Biochemist: The target is the small subunit of exodeoxyribonuclease VII from Allobaculum: MVQKTTAIPAPLDAQGQPMSFQKAMKRLEEIVNQLNDPNLDLETALVLYKEGLQISQFCSQQLDQFQMEMNQLSAQANRGDVHEA

The starting binder is a nanobody, numbered sequentially along its chain: EVQLQASGGGLVQAGGSLRLSCAASRSISGFYFLGWYRQAPGKQRELVASIYTGSPIYYPDSVKGRFAISRDNAENTVYLQMNSLKPEDTAVYYCNTADVSFRDFWGQGTQVTVSS

Folding the sequences together gives this model.
């Protein structure tokens, strides 16, 4: 499934820089760990949960793009594909 | 859309203190990133403090121990307390926030001038 043109922008890290895919995956793990903390206040939990959902969508978008690129390279290597025959 | 208004700048003697305020046009409780930046003439903008949800507050070494960022969700305001000011802290100070849709917003700056 090809993603539409509406791309999810990269999240910022604590120093205000756009995250790479690997940093975003690590941040998602940190969010999940924090959400398991029974002492976490509700307001912080809601922000972390919403951030985590958006990070998950950002990461899924990145993986879908990698998969599409790999499929195109494989198809081109096998038969000189004129796409969408 | 969020509008941000920074205020509290001015002229202060070296060693003095200032408190900057950044008022937001709507609730800031749902933002995962809140930050203060500064830009001196001819220099690149640099981050001087940030609140990042679920993480320790960040300060670069140049201001660590002298600056303190805080927030007041009831007032929709982010603060920067600046102590032990130096002439090198002279700059225009800007606030910045990012929401959980990963959109960021910038305020107009406030001038801080530290005289020796």
């Amino acid at each position: 499934m090809v993603q539409k043109t509406t791309a999810i922008p990269a999240p910022l890290d604590a120093q205000g820089q756009p995250m790479s895919f690997q940093k975003a995956m690590k941040r998602l793990e940190e969010i999940v760990n924090q959400l398991n903390d029974p002492n976490l206040d509700l307001e912080t939990a809601l922000v972390l949960y919403k951030e985590g959902l958006q990070i998950s969508q950002f990461c899924s978008q990145q993986l879908d793009q990698f998969q599409m690129e790999m499929n195109q390279l494989s198809a081109q290597a096998n038969r000189g594909d004129v796409h969408e025959a | 859309e969020v509008q941000l208004q920074a205020s509290g700048g001015g002229l202060v003697q070296a060693g003095g203190s200032l408190r900057l305020s950044c008022a937001a046009s709507r609730s800031i409780s749902g933002f995962y990133f809140l930050g203060w930046y500064r830009q001196a003439p001819g220099k690149q903008r640099e981050l001087v403090a940030s609140i990042y949800t679920g993480s320790p507050i960040y300060y670069p070494d140049s201001v660590k121990g002298r600056f303190a960022i805080s927030r007041d969700n009831a007032e929709n305001t982010v603060y920067l307390q600046m102590n032990s000011l130096k002439p090198e802290d002279t700059a225009v100070y800007y606030c910045n926030t990012a929401d959980v849709s990963f959109r960021d917003f910038w305020g107009q700056g406030t001038q801080v001038t530290v005289s020796s």

Structural biologist: Nothing here is measured in a lab; the structures and the effect of each substitution are computed predictions.

Biochemist: The first variant puts glutamine in place of the binder's Tyr52, isoleucine in place of Thr53 and proline in place of Ile57, all in CDR2. Tyr52 hydrogen-bonds to the target's Leu12 backbone, Arg27 and Glu51, Thr53 rests against Val47 and Leu48, and Ile57 has no steady contact. Does that help, hurt or change nothing?

Structural biologist: Predicted binding is about the same, so the starting design remains the parent. Gln52 keeps only the Leu12 hydrogen bond, while Ile53 trades Leu48 for the target's Thr44. Those other tyrosine bonds may be dispensable.

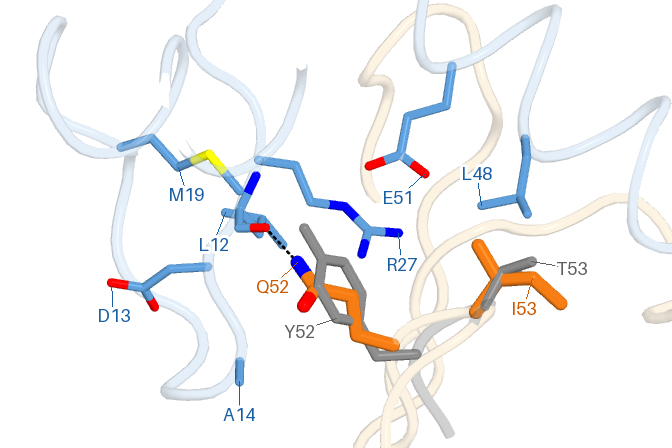
Glutamine and isoleucine in place of Tyr52 and Thr53, with old side chains gray, new ones orange, and target residues including Leu12, Arg27 and Leu48 blue. Here and below, any dashes link polar atoms that lie close in one sampled model; a bond that most other predictions lack is treated as absent in the text.

Biochemist: Next come alanine in place of Gly30, valine in place of Phe31 and tryptophan in place of Phe102. The first two graze the target's Val47; Phe102, in CDR3, packs against Pro9, Pro11, Glu51, Gln54 and Ile55. Improvement or regression?

Structural biologist: A large predicted regression, with no reliable docking. Tryptophan may be too bulky for that site, though the CDR1 substitutions could also be responsible.

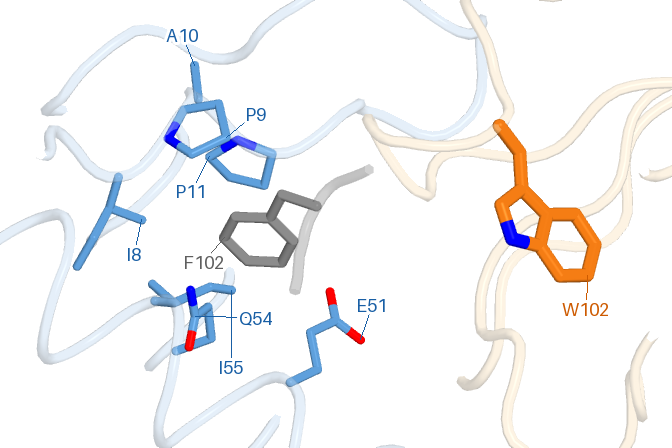
Tryptophan in place of Phe102, overlaid on the parent's pose near target Pro9, Pro11 and Ile55.

Biochemist: What is your verdict on glutamine in place of Ser101, which only brushes the target's Pro9 and Gln54?

Structural biologist: Favourable: predicted binding rises, and this becomes the parent. Gln101 touches the same residues just as lightly, and the binder's Tyr52 loses its bond to Glu51, so the contacts don't explain the gain.

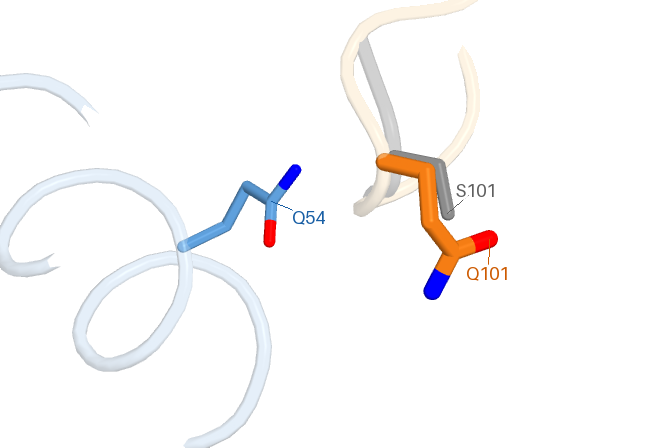
Glutamine in place of Ser101, beside target Gln54.

Biochemist: Rate isoleucine in place of Gly30, phenylalanine in place of Tyr52 and tyrosine in place of Phe102. Gly30 skims the target's Val47, Tyr52 bonds to Leu12 and Arg27, and Phe102 lies between the proline-rich loop and a helix.

Structural biologist: They hurt badly in the prediction. Phe52 still packs but, lacking the hydroxyl, makes neither hydrogen bond, and Tyr102 has no stable contact. Either loss could matter.

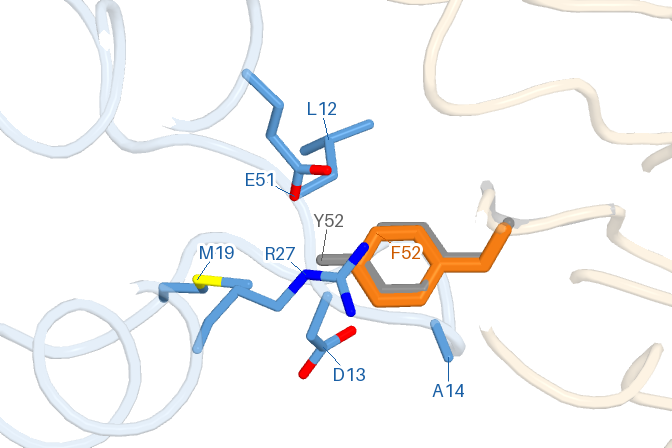
Phenylalanine in place of Tyr52, near target Leu12, Asp13, Ala14 and Arg27.

Biochemist: Is lysine in place of Tyr52, with leucine in place of Val100, better or worse than the parent? Tyr52 also packs against the target's Asp13 and Ala14, and Val100 against Lys50 and Glu51.

Structural biologist: Worse, as modelled. Leu100 keeps the same partners. Lys52 retains the Leu12 bond but loses the Asp13 and Ala14 packing and brings positive charge near Arg27. Lost packing may contribute, though neither substitution is isolated.

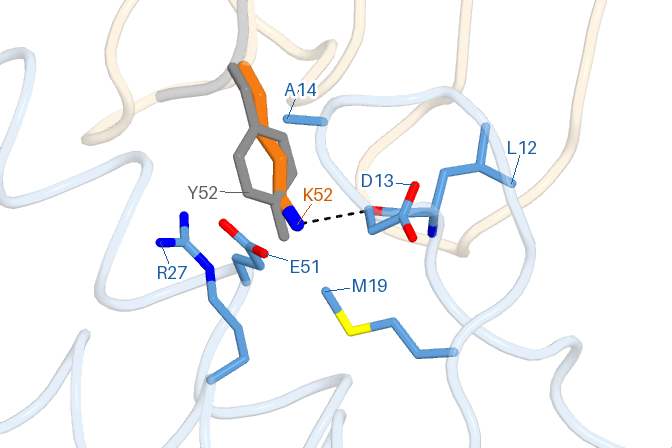
Lysine in place of Tyr52, near target Leu12, Asp13 and Arg27.

Biochemist: How do you judge histidine in place of Phe33 and phenylalanine in place of Gln101? Phe33, in CDR1, lies against the target's Leu12 and Gly16; Gln101 has slight contact with Pro9 and Gln54.

Structural biologist: Unfavourable; predicted binding falls sharply. His33 keeps Leu12 but loses Gly16, while Phe101 adds no contact. A smaller, more polar ring may cover this loop less well, but position 101 could share the blame.

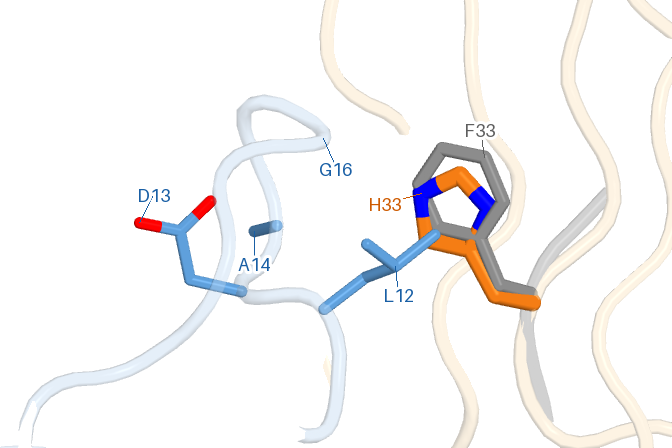
Histidine in place of Phe33, near target Leu12 and Gly16.

Biochemist: Does serine in place of Tyr52 help or hurt on its own? That tyrosine spans the target's Leu12 loop and Arg27.

Structural biologist: It hurts greatly in the prediction, leaving no dependable pose. Serine has a hydroxyl too, but is probably too short to reach the Leu12 backbone or fill the space.

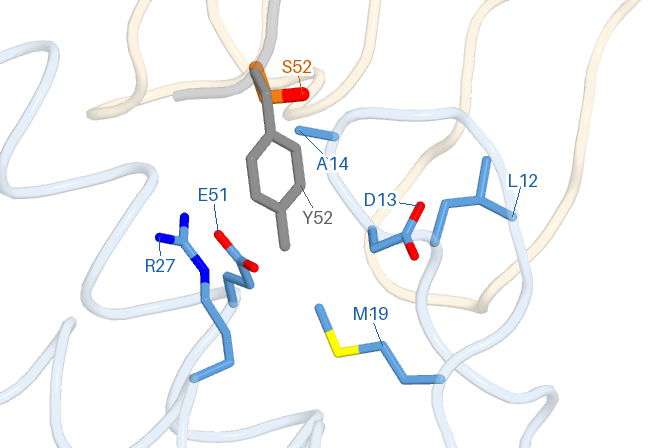
Serine in place of Tyr52, overlaid on the parent's pose near target Leu12 and Arg27.

Biochemist: Now take proline in place of Phe33, phenylalanine in place of Gly54 and glutamate in place of Gln101. Phe33 covers the target's Leu12 and Gly16, Gly54's backbone bonds to Gln34, and Gln101 grazes Pro9 and Gln54. A step forward or back?

Structural biologist: A long predicted step back, with no convincing complex. Proline could distort the backbone, and a ring at 54 could crowd the target's helices, but the effects can't be separated.

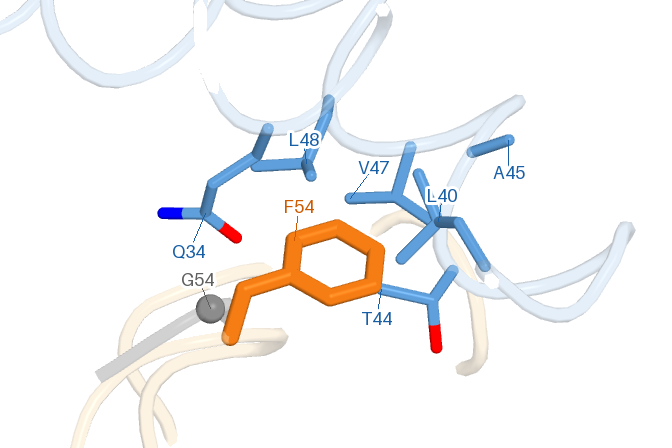
Phenylalanine in place of Gly54, overlaid on the parent's pose near target Gln34, Thr44 and Leu48.

Biochemist: Your verdict on asparagine in place of Tyr58 and glycine in place of Asp104? Tyr58 leans on the target's Gln15, and Asp104 just reaches Leu12.

Structural biologist: Favourable; computed binding improves, and both pass into the new parent. Asn58 hydrogen-bonds to Gln15, plausibly a better match for that polar side chain. Gly104 makes no steady contact, but the binder's Gln101 gains a backbone bond to the target's Gln54, so either substitution could be helping.

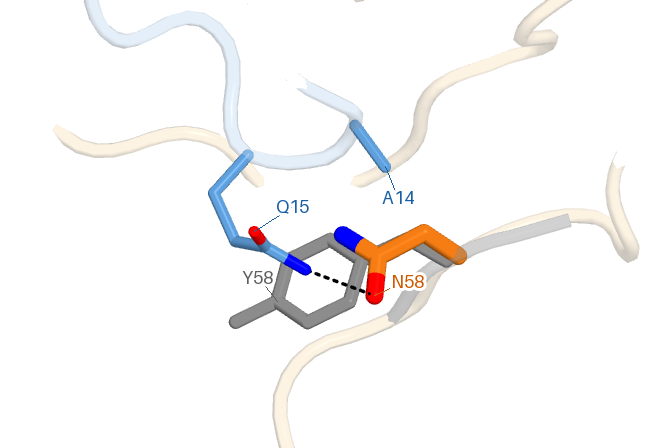
Asparagine in place of Tyr58, beside target Ala14 and Gln15.

Biochemist: Rate aspartate in place of Ser50, asparagine in place of Gly54 and leucine in place of Phe102. Ser50 bonds to the target's Ala14 backbone, Gly54 bonds to Gln34, and Phe102 sits against Pro9, Pro11 and Ile55.

Structural biologist: They hurt severely in the model, which cannot place the binder with confidence. Three contact points change together. Among the possible causes, aspartate normally cannot donate a hydrogen bond as serine does.

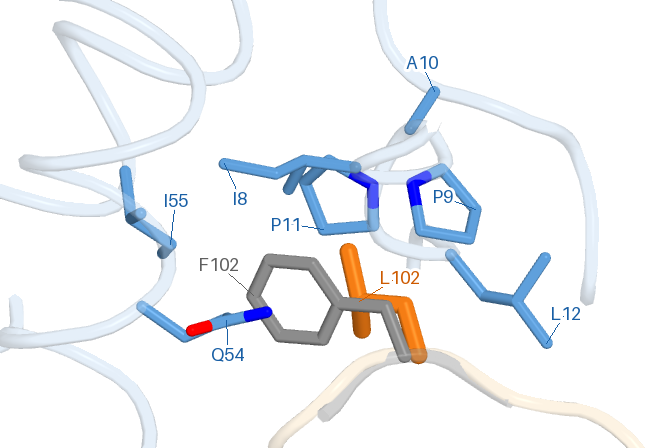
Leucine in place of Phe102, overlaid on the parent's pose near target Pro9, Pro11 and Ile55.

Biochemist: Are leucine in place of Phe31, arginine in place of Tyr52 and glutamate in place of Gly104 an improvement or a regression? Phe31 brushes the target's Val47, Tyr52 bonds to Leu12 and Arg27, and Gly104 has no regular partner.

Structural biologist: A predicted improvement, and all three join the parent. Arg52 keeps the Leu12 bond and packs against Asp13 and Arg27, despite the latter's like charge. Glu104 packs against Leu12, while Leu31 stays peripheral. The binder's Ser55 now bonds to Arg27 and its Asn58 to the Ala14 backbone, although Tyr32 loses its Leu12 packing. The gain may come from this wider network. Unlike lysine, arginine retains the Asp13 contact, but it can't be credited alone.

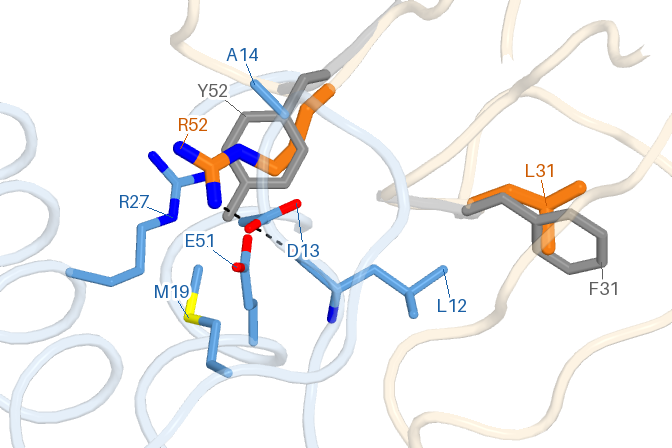
Arginine in place of Tyr52 and leucine in place of Phe31, with target Leu12, Asp13 and Arg27.

Biochemist: What verdict for tyrosine in place of Phe102 by itself? The ring touches the target's Pro9, Ala10, Pro11, Glu51, Gln54 and Ile55.

Structural biologist: Strongly unfavourable for predicted binding. Tyr102 keeps all those partners, though the binder's Gln101 loses its bond to Gln54. The contacts hardly explain so large a drop; perhaps the hydroxyl is poorly accommodated in a largely nonpolar site.

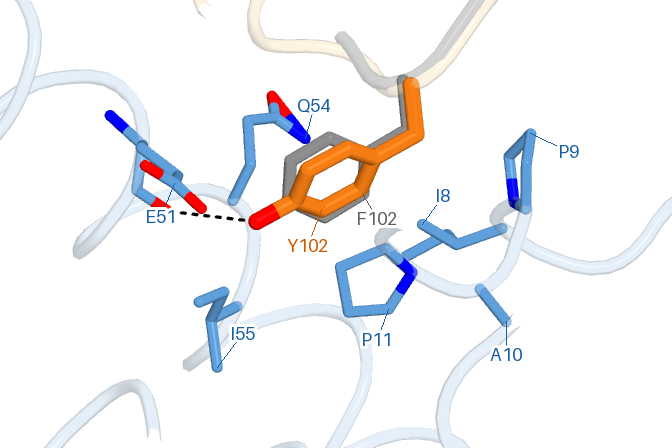
Tyrosine in place of Phe102, among target Pro9, Pro11, Gln54 and Ile55.

Biochemist: Does lysine in place of Thr53, with leucine in place of Phe102, help or hurt? Thr53 packs against the target's Val47 and Leu48 and bonds to Arg27 through its backbone; Phe102 fills the site beside Pro11.

Structural biologist: The pair hurts heavily in the prediction, and no trustworthy pose emerges. Lysine would bring charge to a hydrophobic patch near Arg27, and leucine lacks a flat face to lay against prolines. Either might be the cause.

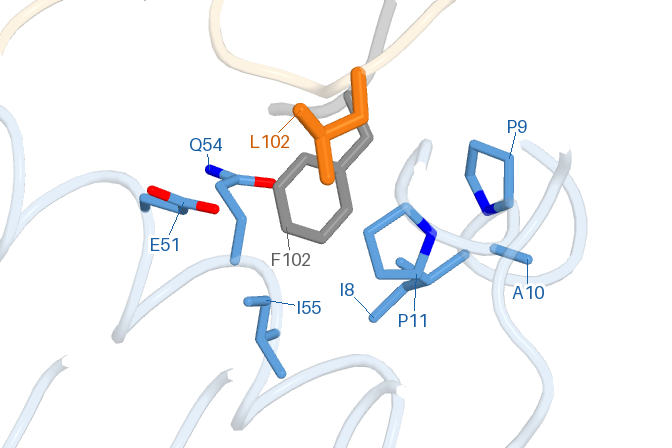
Leucine in place of Phe102, near target Pro9, Pro11 and Ile55.

Biochemist: In CDR1, consider aspartate in place of Ser29, serine in place of Gly30 and valine in place of Phe33. Ser29 skims the target's Glu43 and Val47, Gly30 skims Val47, and Phe33 covers Leu12 and Gly16. Better or worse?

Structural biologist: Far worse, as computed, with docking left uncertain. Aspartate may repel Glu43, and valine may be too small to cover the target's loop, but neither is tested alone.

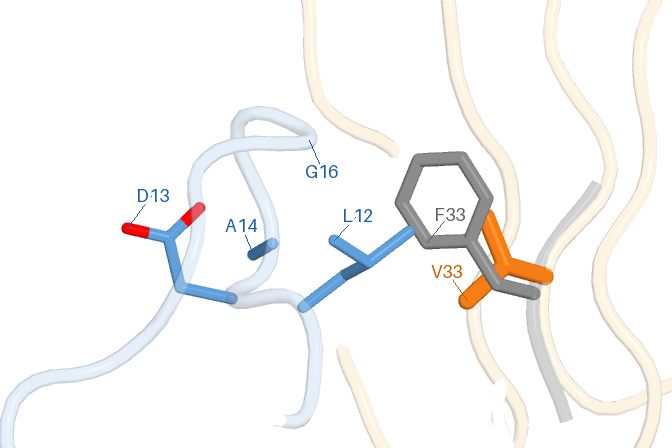
Valine in place of Phe33, near target Leu12 and Gly16.

Biochemist: How do you judge tyrosine in place of Ser55 and isoleucine in place of Phe102? Ser55 bonds to the target's Arg27, and Phe102 bridges the proline-rich loop and the Ile55 helix.

Structural biologist: Very unfavourable in the prediction, without a credible pose. Tyrosine may be too large to preserve the Arg27 bond, and branched isoleucine may fit the ring's site poorly.

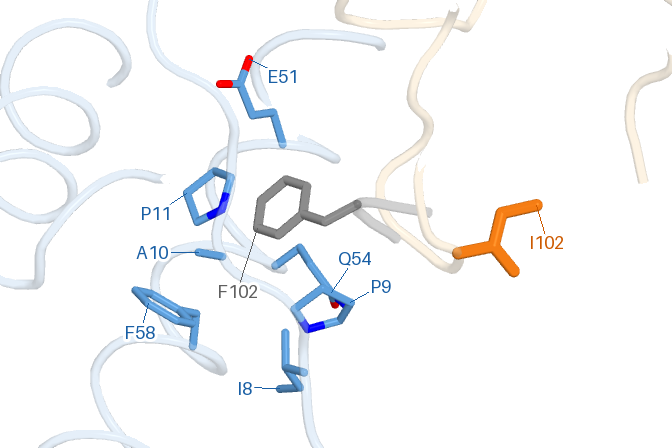
Isoleucine in place of Phe102, overlaid on the parent's pose near target Pro9, Pro11 and Gln54.

Biochemist: Rate arginine in place of Tyr32 and glutamine in place of Gly54. Tyr32 bonds to the target's Leu12 backbone and packs against Glu51, and Gly54 bonds to Gln34.

Structural biologist: They hurt greatly in the model, and the binder finds no clear position. Arginine could in principle pair with Glu51, but may not replace the ring's fit, while position 54 may lack room for a side chain.

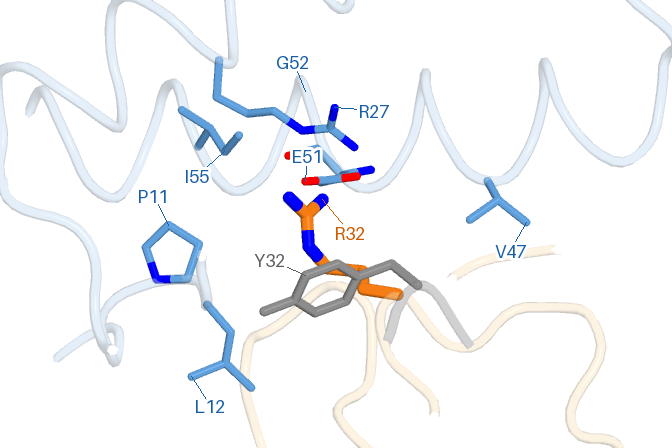
Arginine in place of Tyr32, overlaid on the parent's pose near target Leu12, Arg27 and Glu51.

Biochemist: Which design comes out best?

Structural biologist: The one carrying Leu31, Arg52, Asn58, Gln101 and Glu104. It has a confidently modelled interface and far better predicted binding than the start: EVQLQASGGGLVQAGGSLRLSCAASRSISGLYFLGWYRQAPGKQRELVASIRTGSPINYPDSVKGRFAISRDNAENTVYLQMNSLKPEDTAVYYCNTADVQFREFWGQGTQVTVSS

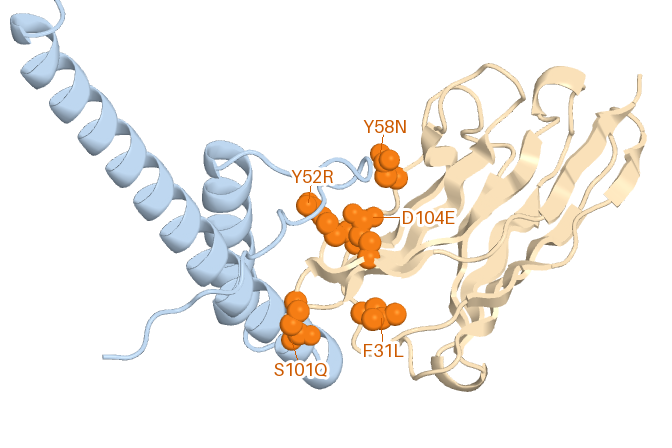
The final complex, with the target pale blue, the binder pale orange and side chains that differ from the start as orange spheres.

Biochemist: What does this target want from a binder?

Structural biologist: The predictions favour hydrogen bonds to the backbone of its Leu12–Ala14 loop, supplied by the binder's Tyr32, Ser50, Asn58 and a long polar residue at 52. Arginine and tyrosine serve there, and glutamine appears tolerated, but length alone is no guarantee, since the lysine variant falls behind.

They also favour phenylalanine at 102, between the target's prolines and Ile55, and at 33, over Leu12 and Gly16. Against the helices, the best design has compact residues: Thr53 on Val47 and Leu48, Gly54 by Gln34, Ser55 at Arg27, and Val100 on Lys50 and Glu51. At the edge, glutamine is preferred to serine at 101.

The clearest things to avoid are serine at 52 and tyrosine at 102, each very costly alone in the predictions. Every other variant that replaces Phe102, Phe33 or Gly54 also fares far worse, though always with accompanying substitutions, so those positions look safest left as they are.